# Reshaping a minibinder against 3-dehydroquinate dehydratase

The target is 3-dehydroquinate dehydratase: MTTSTILVINGPNLNLLGARDPNQYGAKTLDEINQILQNEFNTLSPSGKIYFFQSNHEGAIIDFIQQERTASGLIINPGALTHYSYALADALRDFPGKKAEVHLSNILERETWRAVFVTRDACDQVFMGKREDSYREALAWILGQLKASI

The starting binder is: SEEEQEELFNKLLEELISKLKEAIEKVIENGEKEATFEVNLGGLKDERLAELHAQLRKALEESPDFEGLSGMAGYFDEKRKLKVTLIPAAEQ

Here is the predicted structure of the unmutated complex.
């Protein structure tokens, strides 16, 4: 395994980050976030490969994780699935590589009734509350983990 | 129908592989900093999207030029398009 492969997965509704008026959402689009990650990945892991996937469908995300199980690691923003998808949590536990969960906001601070996270314990690390920088931190972390394993 | 889905899948995969080969030429032979292409998924069921992505990734990895590429940004947008971007490997 001389080439690191990273998956970047975005769950339901995250495609809309770039689909509407930026004044209403304020944040970067999903395309812009992915481009930032791709450019940073190219610098940080020049011989590696990075793949992006987004779906609103729980089963498609699970299928993607299963089909790409030889990847070195994954970064996932599961959207609301983090609160209730035990199926996604099981798929993440069965994925053998490194796993980082991300959220655009700090959901632990904002809504106590959303404090249940079924996917969090299936991942190795969680990054939240910094919008697109949460993804960038996850990328740096996961590549550091893979480099330490050499 | 399942037959219609399989025909659509195969047609989309054929188109994607053809565009992938063109994009590889742009990056590797023509020295472009990136190459992007997309296809419209039409009525392909969402259950087939992970498989479609995996088959395209496999085609990329089987390319003789794979080691000259940094990665493939492939994602599905809300208008039912698969967008793919190739980037050359960074110089060492």
């Amino acid at each position: 395994m001389t080439t690191s492969t990273i998956l970047v997965i975005n769950g339901p509704n995250l495609n809309l980050l770039g689909a509407r008026d930026p004044n209403q959402y304020g944040a970067k689009t999903l395309d812009e976030i992915n481009q930032i990650l791709q450019n940073e990945f190219n610098t940080l892991s020049p011989s590696g490969k990075i793949y992006f996937f987004q779906s609103n469908h729980e089963g498609a995300i699970i299928d993607f994780i299963q089909q790409e199980r030889t990847a070195s690691g994954l970064i996932i923003n599961p959207g609301a699935l983090t609160h209730y998808s035990y199926a996604l949590a099981d798929a993440l536990r069965d994925f053998p590589g490194k796993k980082a969960e991300v959220h655009l906001s700090n959901i632990l601070e904002r809504e106590t009734w959303r404090a249940v996270f079924v996917t969090r314990d299936a991942c190795d690390q969680v990054f939240m509350g910094k919008r697109e920088d949460s993804y960038r931190e996850a990328l740096a972390w996961i590549l550091g983990q893979l480099k330490a394993s050499i | 129908s399942e037959e219609e889905q399989e025909e659509l899948f195969n047609k989309l995969l054929e188109e994607l592989i053809s565009k992938l080969k063109e994009a590889i030429e742009k990056v590797i032979e023509n020295g472009e900093k990136e190459a992007t292409f997309e296809v419209n998924l039409g009525g392909l069921k969402d259950e087939r999207l992970a498989e479609l992505h995996a088959q395209l990734r496999k085609a990329l990895e089987e390319s003789p030029d794979f080691e000259g590429l940094s990665g493939m940004a492939g994602y599905f947008d809300e208008k039912r398009k698969l967008k793919v971007t190739l980037i050359p490997a960074a110089e060492q």

However plausible they look, all structures and binding effects described here are computed, not measured.

## Helix 2 and the neighboring strands

The first mutant is H53→E/T85→N. In the binder's helix 2, H53 rests against target F53 and F64, while T85 in strand 3 only grazes target Q38. Predicted binding is reduced, so the starting design stays. The mutant cannot be placed reliably on the target, perhaps because a charged glutamate is costly to bury beside aromatic rings.

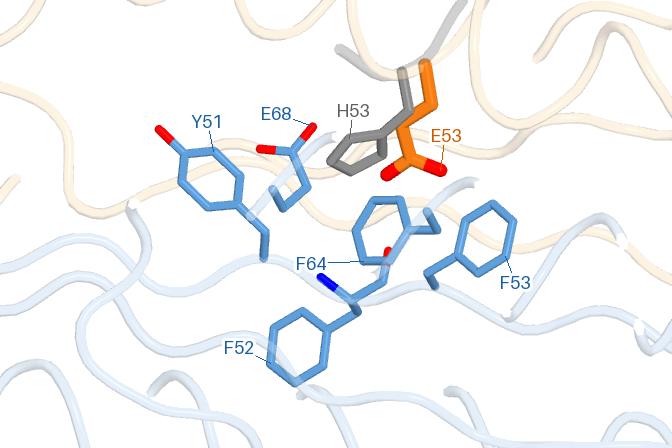
H53→E near target F53 and F64, with the old side chain in gray, the new one in orange and target residues in blue. Only one of the repeated predictions is pictured each time, with dashes for its possible hydrogen bonds; some don't hold up in repeat predictions, and the text doesn't count them.

A50→L/S70→E changes a helix 2 alanine lying against target D63 and F64, and a strand 2 serine that hydrogen-bonds to target N42. Computed binding goes down sharply, and no dependable pose emerges. Both replacements are larger, so crowding at either site is possible.

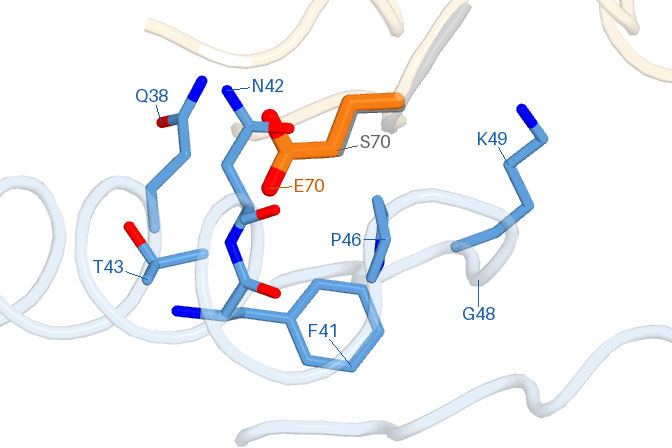
S70→E near target Q38 and N42, with the mutant laid onto the earlier design's pose.

In L49→R/E61→L, both original residues lie in helix 2, where they brush target F53 and Y51, respectively. The mutant underperforms badly in silico. Its placement is uncertain, so contacts offer no explanation, though an arginine may be poorly suited to the greasy surface at target F53.

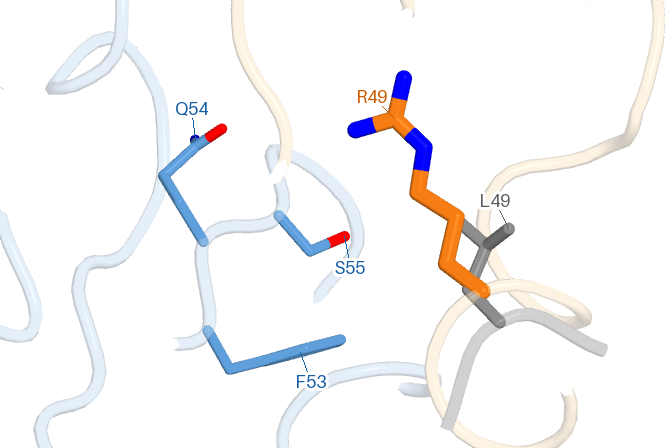
L49→R beside target F53, Q54 and S55.

H53→L/S70→W replaces the histidine against target F53 and F64 together with the serine bonded to target N42. The modelled interaction gets much weaker, with no convincing binding arrangement. Leucine generally suits aromatic neighbors, which makes the bulky tryptophan the likelier cause.

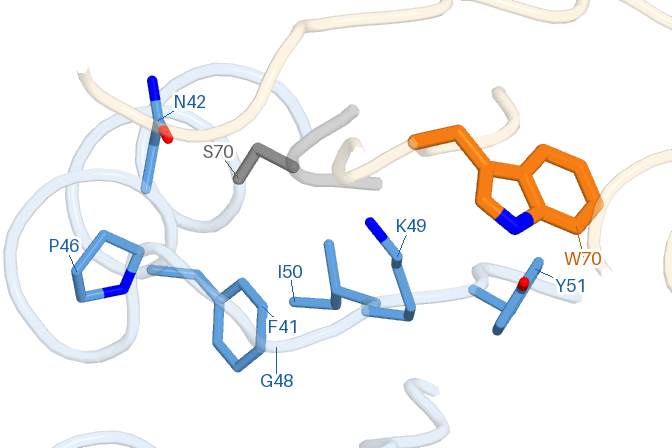
S70→W near target F41, N42 and K49, with the mutant laid onto the earlier design's pose.

## Around the target's aromatic patch

Next comes L49→I/Y75→L. Binder L49 just reaches target F53, and Y75 in strand 2 lies against target D31 and hydrogen-bonds to it. Predicted binding is essentially unchanged, and neither mutation is kept. Both new side chains settle against target F53, while binder F76 loses its contact there, so gains and losses may cancel.

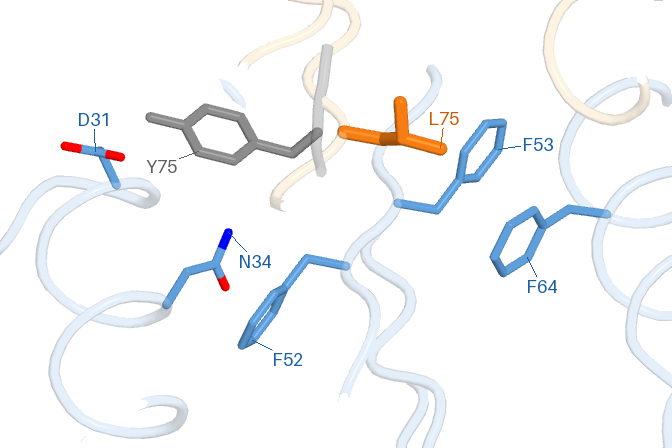
Y75→L with target D31, N34 and F53.

H53→V/G74→I alters the histidine on the target's aromatic patch and a strand 2 glycine whose backbone pairs with that of target F52. Computed binding holds about level, and the starting design remains in place. Binder V53 still touches target F64, though not target F53, and I74 preserves the backbone bond. A small hydrophobic residue appears tolerable at binder position 53, and the pairing does not require glycine.

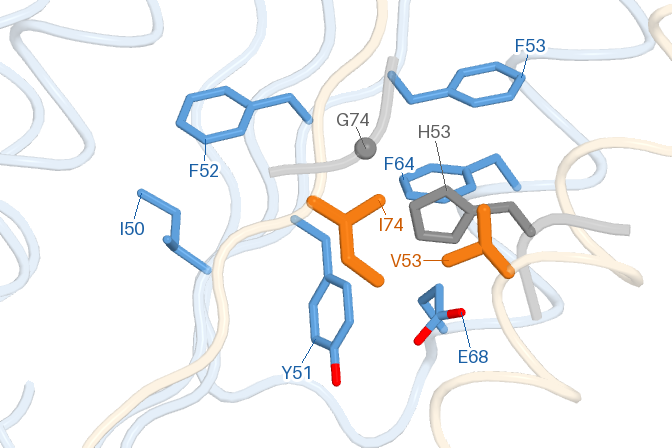
H53→V/G74→I with target F52, F53 and F64.

L69→Q/Y75→N involves a loop leucine whose backbone bonds to target K49, and the tyrosine at target D31. The mutant performs about the same in silico and is set aside. Binder Q69 now lies against target F41 and N42, while N75 only skims target N15. Binder H53 gains a hydrogen bond to target E68, but F66 lets go of target K49, suggesting another even trade.

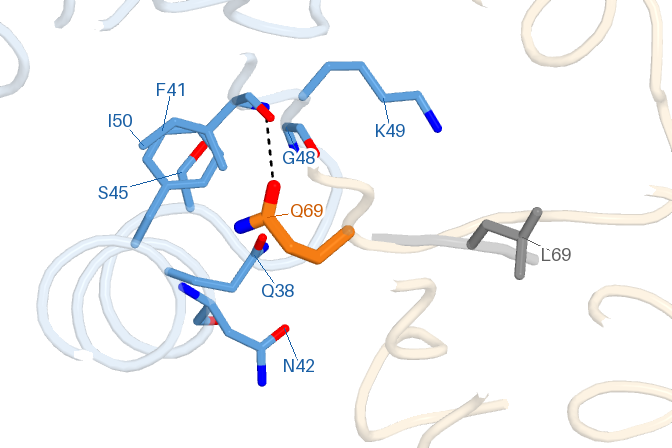
L69→Q near target F41, N42 and K49, with the old binder laid onto the new pose.

With H53→N/E78→K, the histidine against target F53 and F64 changes alongside a loop glutamate that lightly touches target N15. Predicted binding is greatly reduced, and the binder finds no trustworthy position. Polar asparagine may suit the aromatic patch poorly, but the charge reversal could matter as much.

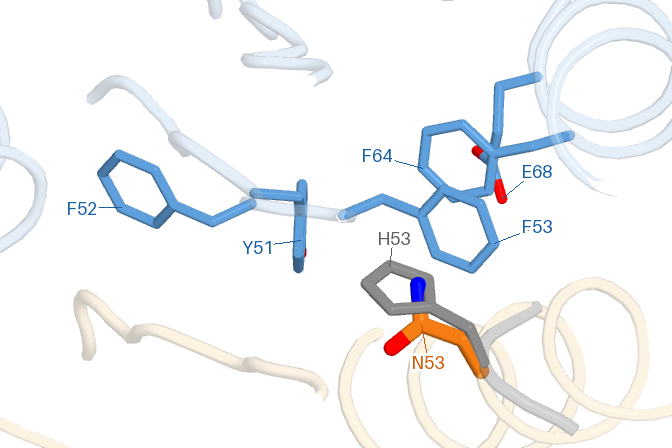
H53→N facing target Y51, F53 and F64.

## Along the target's exposed strand

M72→F/A73→I changes adjacent residues in binder strand 2. M72 touches target Y51 and pairs with the backbone of target I50, while A73 sits against target F52. The modelled interaction gets stronger, making this the best design so far, and both mutations are carried forward. F72 retains the methionine's contacts, and I73 reaches target N34, Q35 and Q38 as well as F52. Isoleucine probably fills space that alanine leaves empty, although the new ring may also contribute.

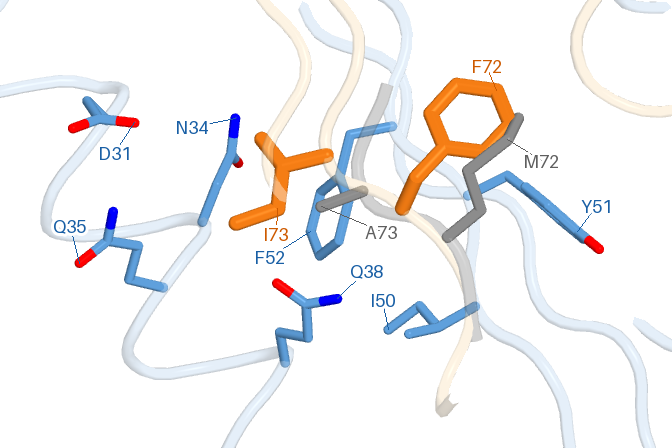
M72→F/A73→I with target N34, Q35, Q38, Y51 and F52.

On that background comes E51→S/G71→A. In helix 2, E51 makes a backbone hydrogen bond to target Q67; in strand 2, G71 lightly touches target Q38 and K49 through Y51. Computed binding goes down. S51 has no lasting target contact, and binder S70 loses a backbone bond to target I50. Even an added methyl at position 71 may disturb the strand pairing, though the helix mutation could share the blame.

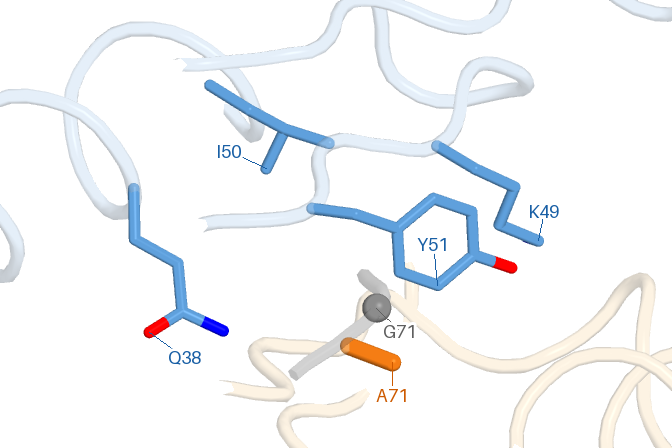
G71→A beside target Q38, I50 and Y51.

L49→F/E78→R replaces a leucine that brushes target F53 and S55, and the loop glutamate, which now hydrogen-bonds to target N15. This mutant falls far below the best design so far in silico and yields no reliable pose. Both positive residues tried at position 78 accompany large losses, hinting at an unfavorable charge, but neither is tested alone.

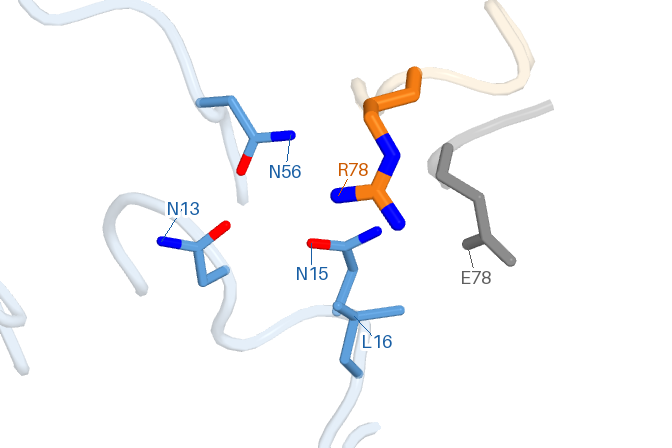
E78→R near target N13, N15 and N56.

H53→F/A54→T lies within helix 2. Binder H53 contacts target F53 and F64 and here also bonds to the backbone of target F52, while A54 rests on target Q67. Predicted binding is improved, and both mutations join the best design so far. The new phenylalanine nestles among target F52, F53 and F64, and T54 hydrogen-bonds to target E68. Binder F72 gains a backbone bond to target F52, although I73 and A90 give up some contacts. Aromatic packing and the new polar bonds are both plausible sources of the gain.

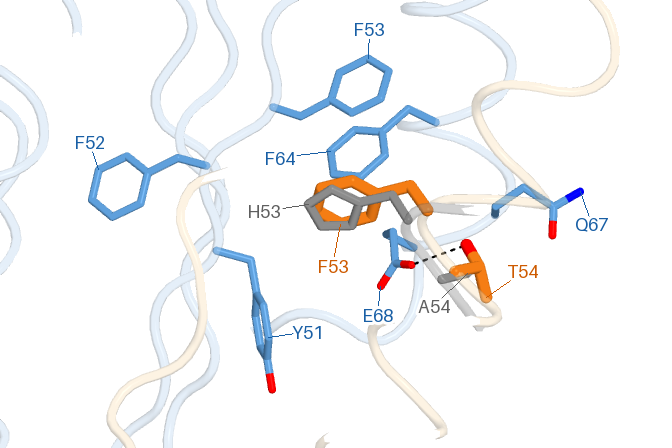
H53→F/A54→T with target F52, F53, F64 and E68.

## Strand 2 and the rim of the interface

In G71→W/Y75→S, the glycine starts in light contact with target I50 and Y51, and the tyrosine bonds to target D31 and leans on target Q54. The modelled interaction gets far weaker. Neither new residue does more than graze the target, and the backbone bonds from binder F66 to target K49 and from binder S70 to target I50 disappear. As with alanine, a side chain at position 71 seems to loosen the pairing, and losing the tyrosine may add to the cost.

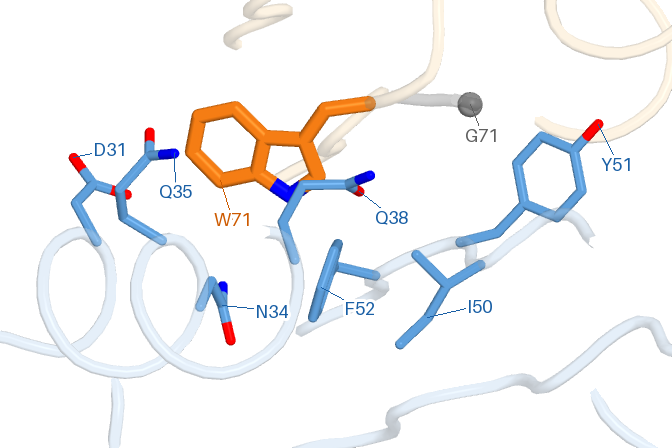
G71→W near target Q38, I50 and Y51.

D46→H/I73→M exchanges a helix 2 aspartate hydrogen-bonded to target H57 and the isoleucine against target N34 and F52. Predicted binding is about unchanged, so D46 and I73 stay. H46 touches target H57 without the bond, while M73 keeps the isoleucine's partners and adds target Q35. Position 73 apparently accepts more than one hydrophobic shape.

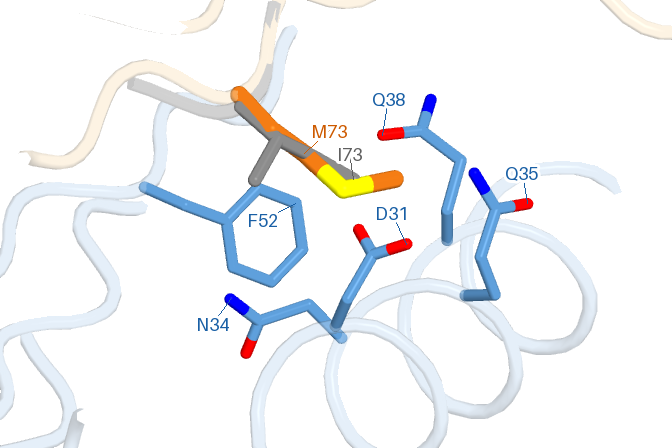
I73→M with target N34, Q35 and F52.

The mutant S70→A/P88→A alters two strands. S70 now hydrogen-bonds to target Q38 and pairs with target I50, and the backbone of P88 in strand 3 bonds to target N42. It underperforms in silico. A70 keeps the pairing but has no hydroxyl for target Q38, A88 scarcely reaches target N42, and binder F66 loses its bond to target K49. The missing hydrogen bonds, or the loss of proline's rigidity, may be responsible.

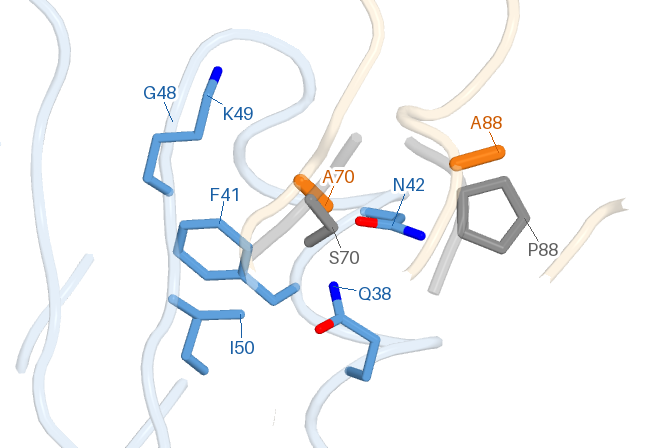
S70→A/P88→A with target Q38, N42 and I50.

Y75→R/Q92→L replaces the tyrosine at target D31 and Q54, plus the binder's terminal glutamine, which rests on target P46. Computed binding goes down steeply. R75 forms a salt bridge with target D31, but L92 has no stable partner, binder I73 leaves target N34, and binder P88 loses its bond to target N42. A salt bridge competing with water may be too little to repay those losses.

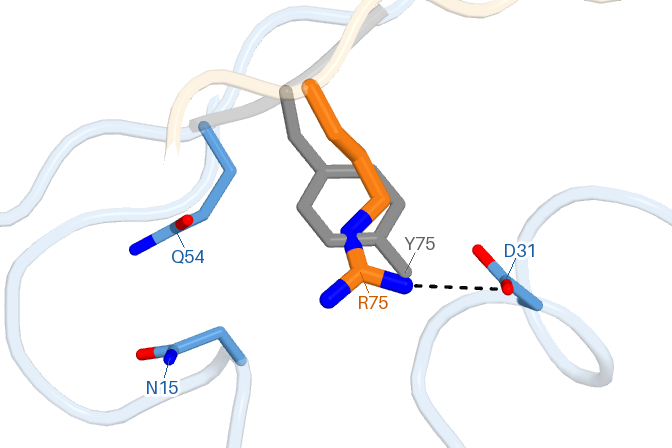
Y75→R beside target N15, D31 and Q54.

## The loop at target K49 and its flanking helix and strand

F66→N/E67→D sits in the loop after helix 2. F66 lies against target K49 and bonds to it through the backbone, while E67 hardly touches that lysine. The mutant outperforms the best design so far in silico and takes its place. N66 keeps the backbone bond and adds a side-chain hydrogen bond to target K49, whereas D67 makes no persistent contact. Farther away, binder G74 pairs with target Q54, E61 meets target Y51, and Y75 meets target L30, though some contacts vanish, including binder K83's salt bridge to target D31. A polar partner may suit the lysine better, or the altered loop may seat the strand more favorably.

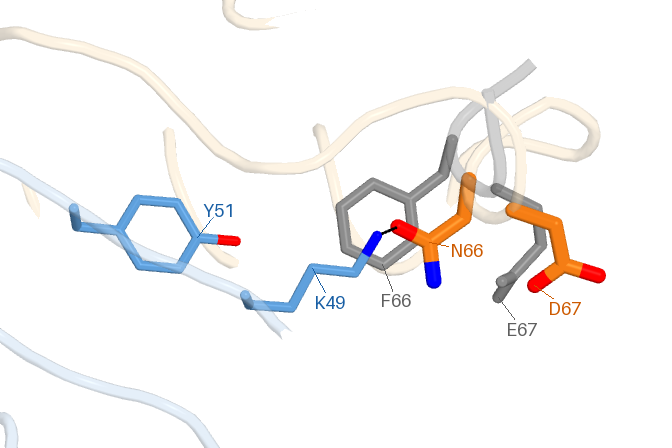
F66→N/E67→D near target K49 and Y51.

A50→N/F72→V changes the alanine against target D63 and F64, and the phenylalanine that touches target Y51 and pairs with target F52. Predicted binding is much reduced. The binder shifts: N50 bonds to the backbone of target A60 and touches target Q67, V72 faces target Q38 and F52, and binder F53 parts from target F53. Added bulk under the helix, a smaller side chain on the strand, or both could drive the movement.

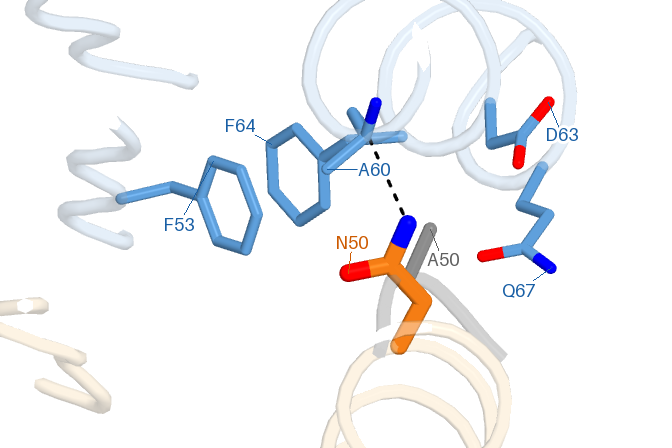
A50→N with target A60, D63, F64 and Q67.

## The interface as a whole

The best design overall carries M72→F/A73→I, H53→F/A54→T and F66→N/E67→D. Its predicted binding is far better than the starting design's, and its interface is modelled with confidence.

Its sequence is: SEEEQEELFNKLLEELISKLKEAIEKVIENGEKEATFEVNLGGLKDERLAELFTQLRKALEESPDNDGLSGFIGYFDEKRKLKVTLIPAAEQ

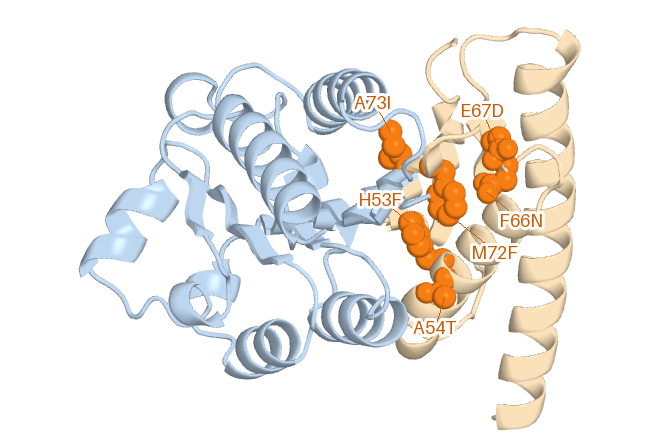
The whole final complex, with the target in pale blue, the binder in pale orange and side chains that differ from the start as orange spheres.

The predictions favor a binder strand whose backbone, at positions 70, 72 and 74, pairs with target I50, F52 and Q54. Along it, they favor serine at 70, glycine at 71, an aromatic ring at 72 against target Y51, and a sizable hydrophobic residue at 73 against target F52. Tyrosine at 75 contacts the area around target D31, though mutants with leucine or asparagine there match the starting design.

On helix 2, the preferred combination is a small alanine at 50, phenylalanine at 53 for the target's aromatic patch, and threonine at 54 for target Q67 and E68, beside the salt bridge from binder R57 to target E68. In the loop, asparagine at 66, paired with aspartate at 67, offers hydrogen bonds to target K49.

Since every mutation comes with a partner, single-position preferences remain inferences. With that caution, the predictions argue against larger residues at binder positions 50, 70 and 71, glutamate or asparagine at 53, valine at 72, and positive charge at 49, 75 or 78. They favor filling space and adding hydrogen bonds while leaving the strand pairing intact.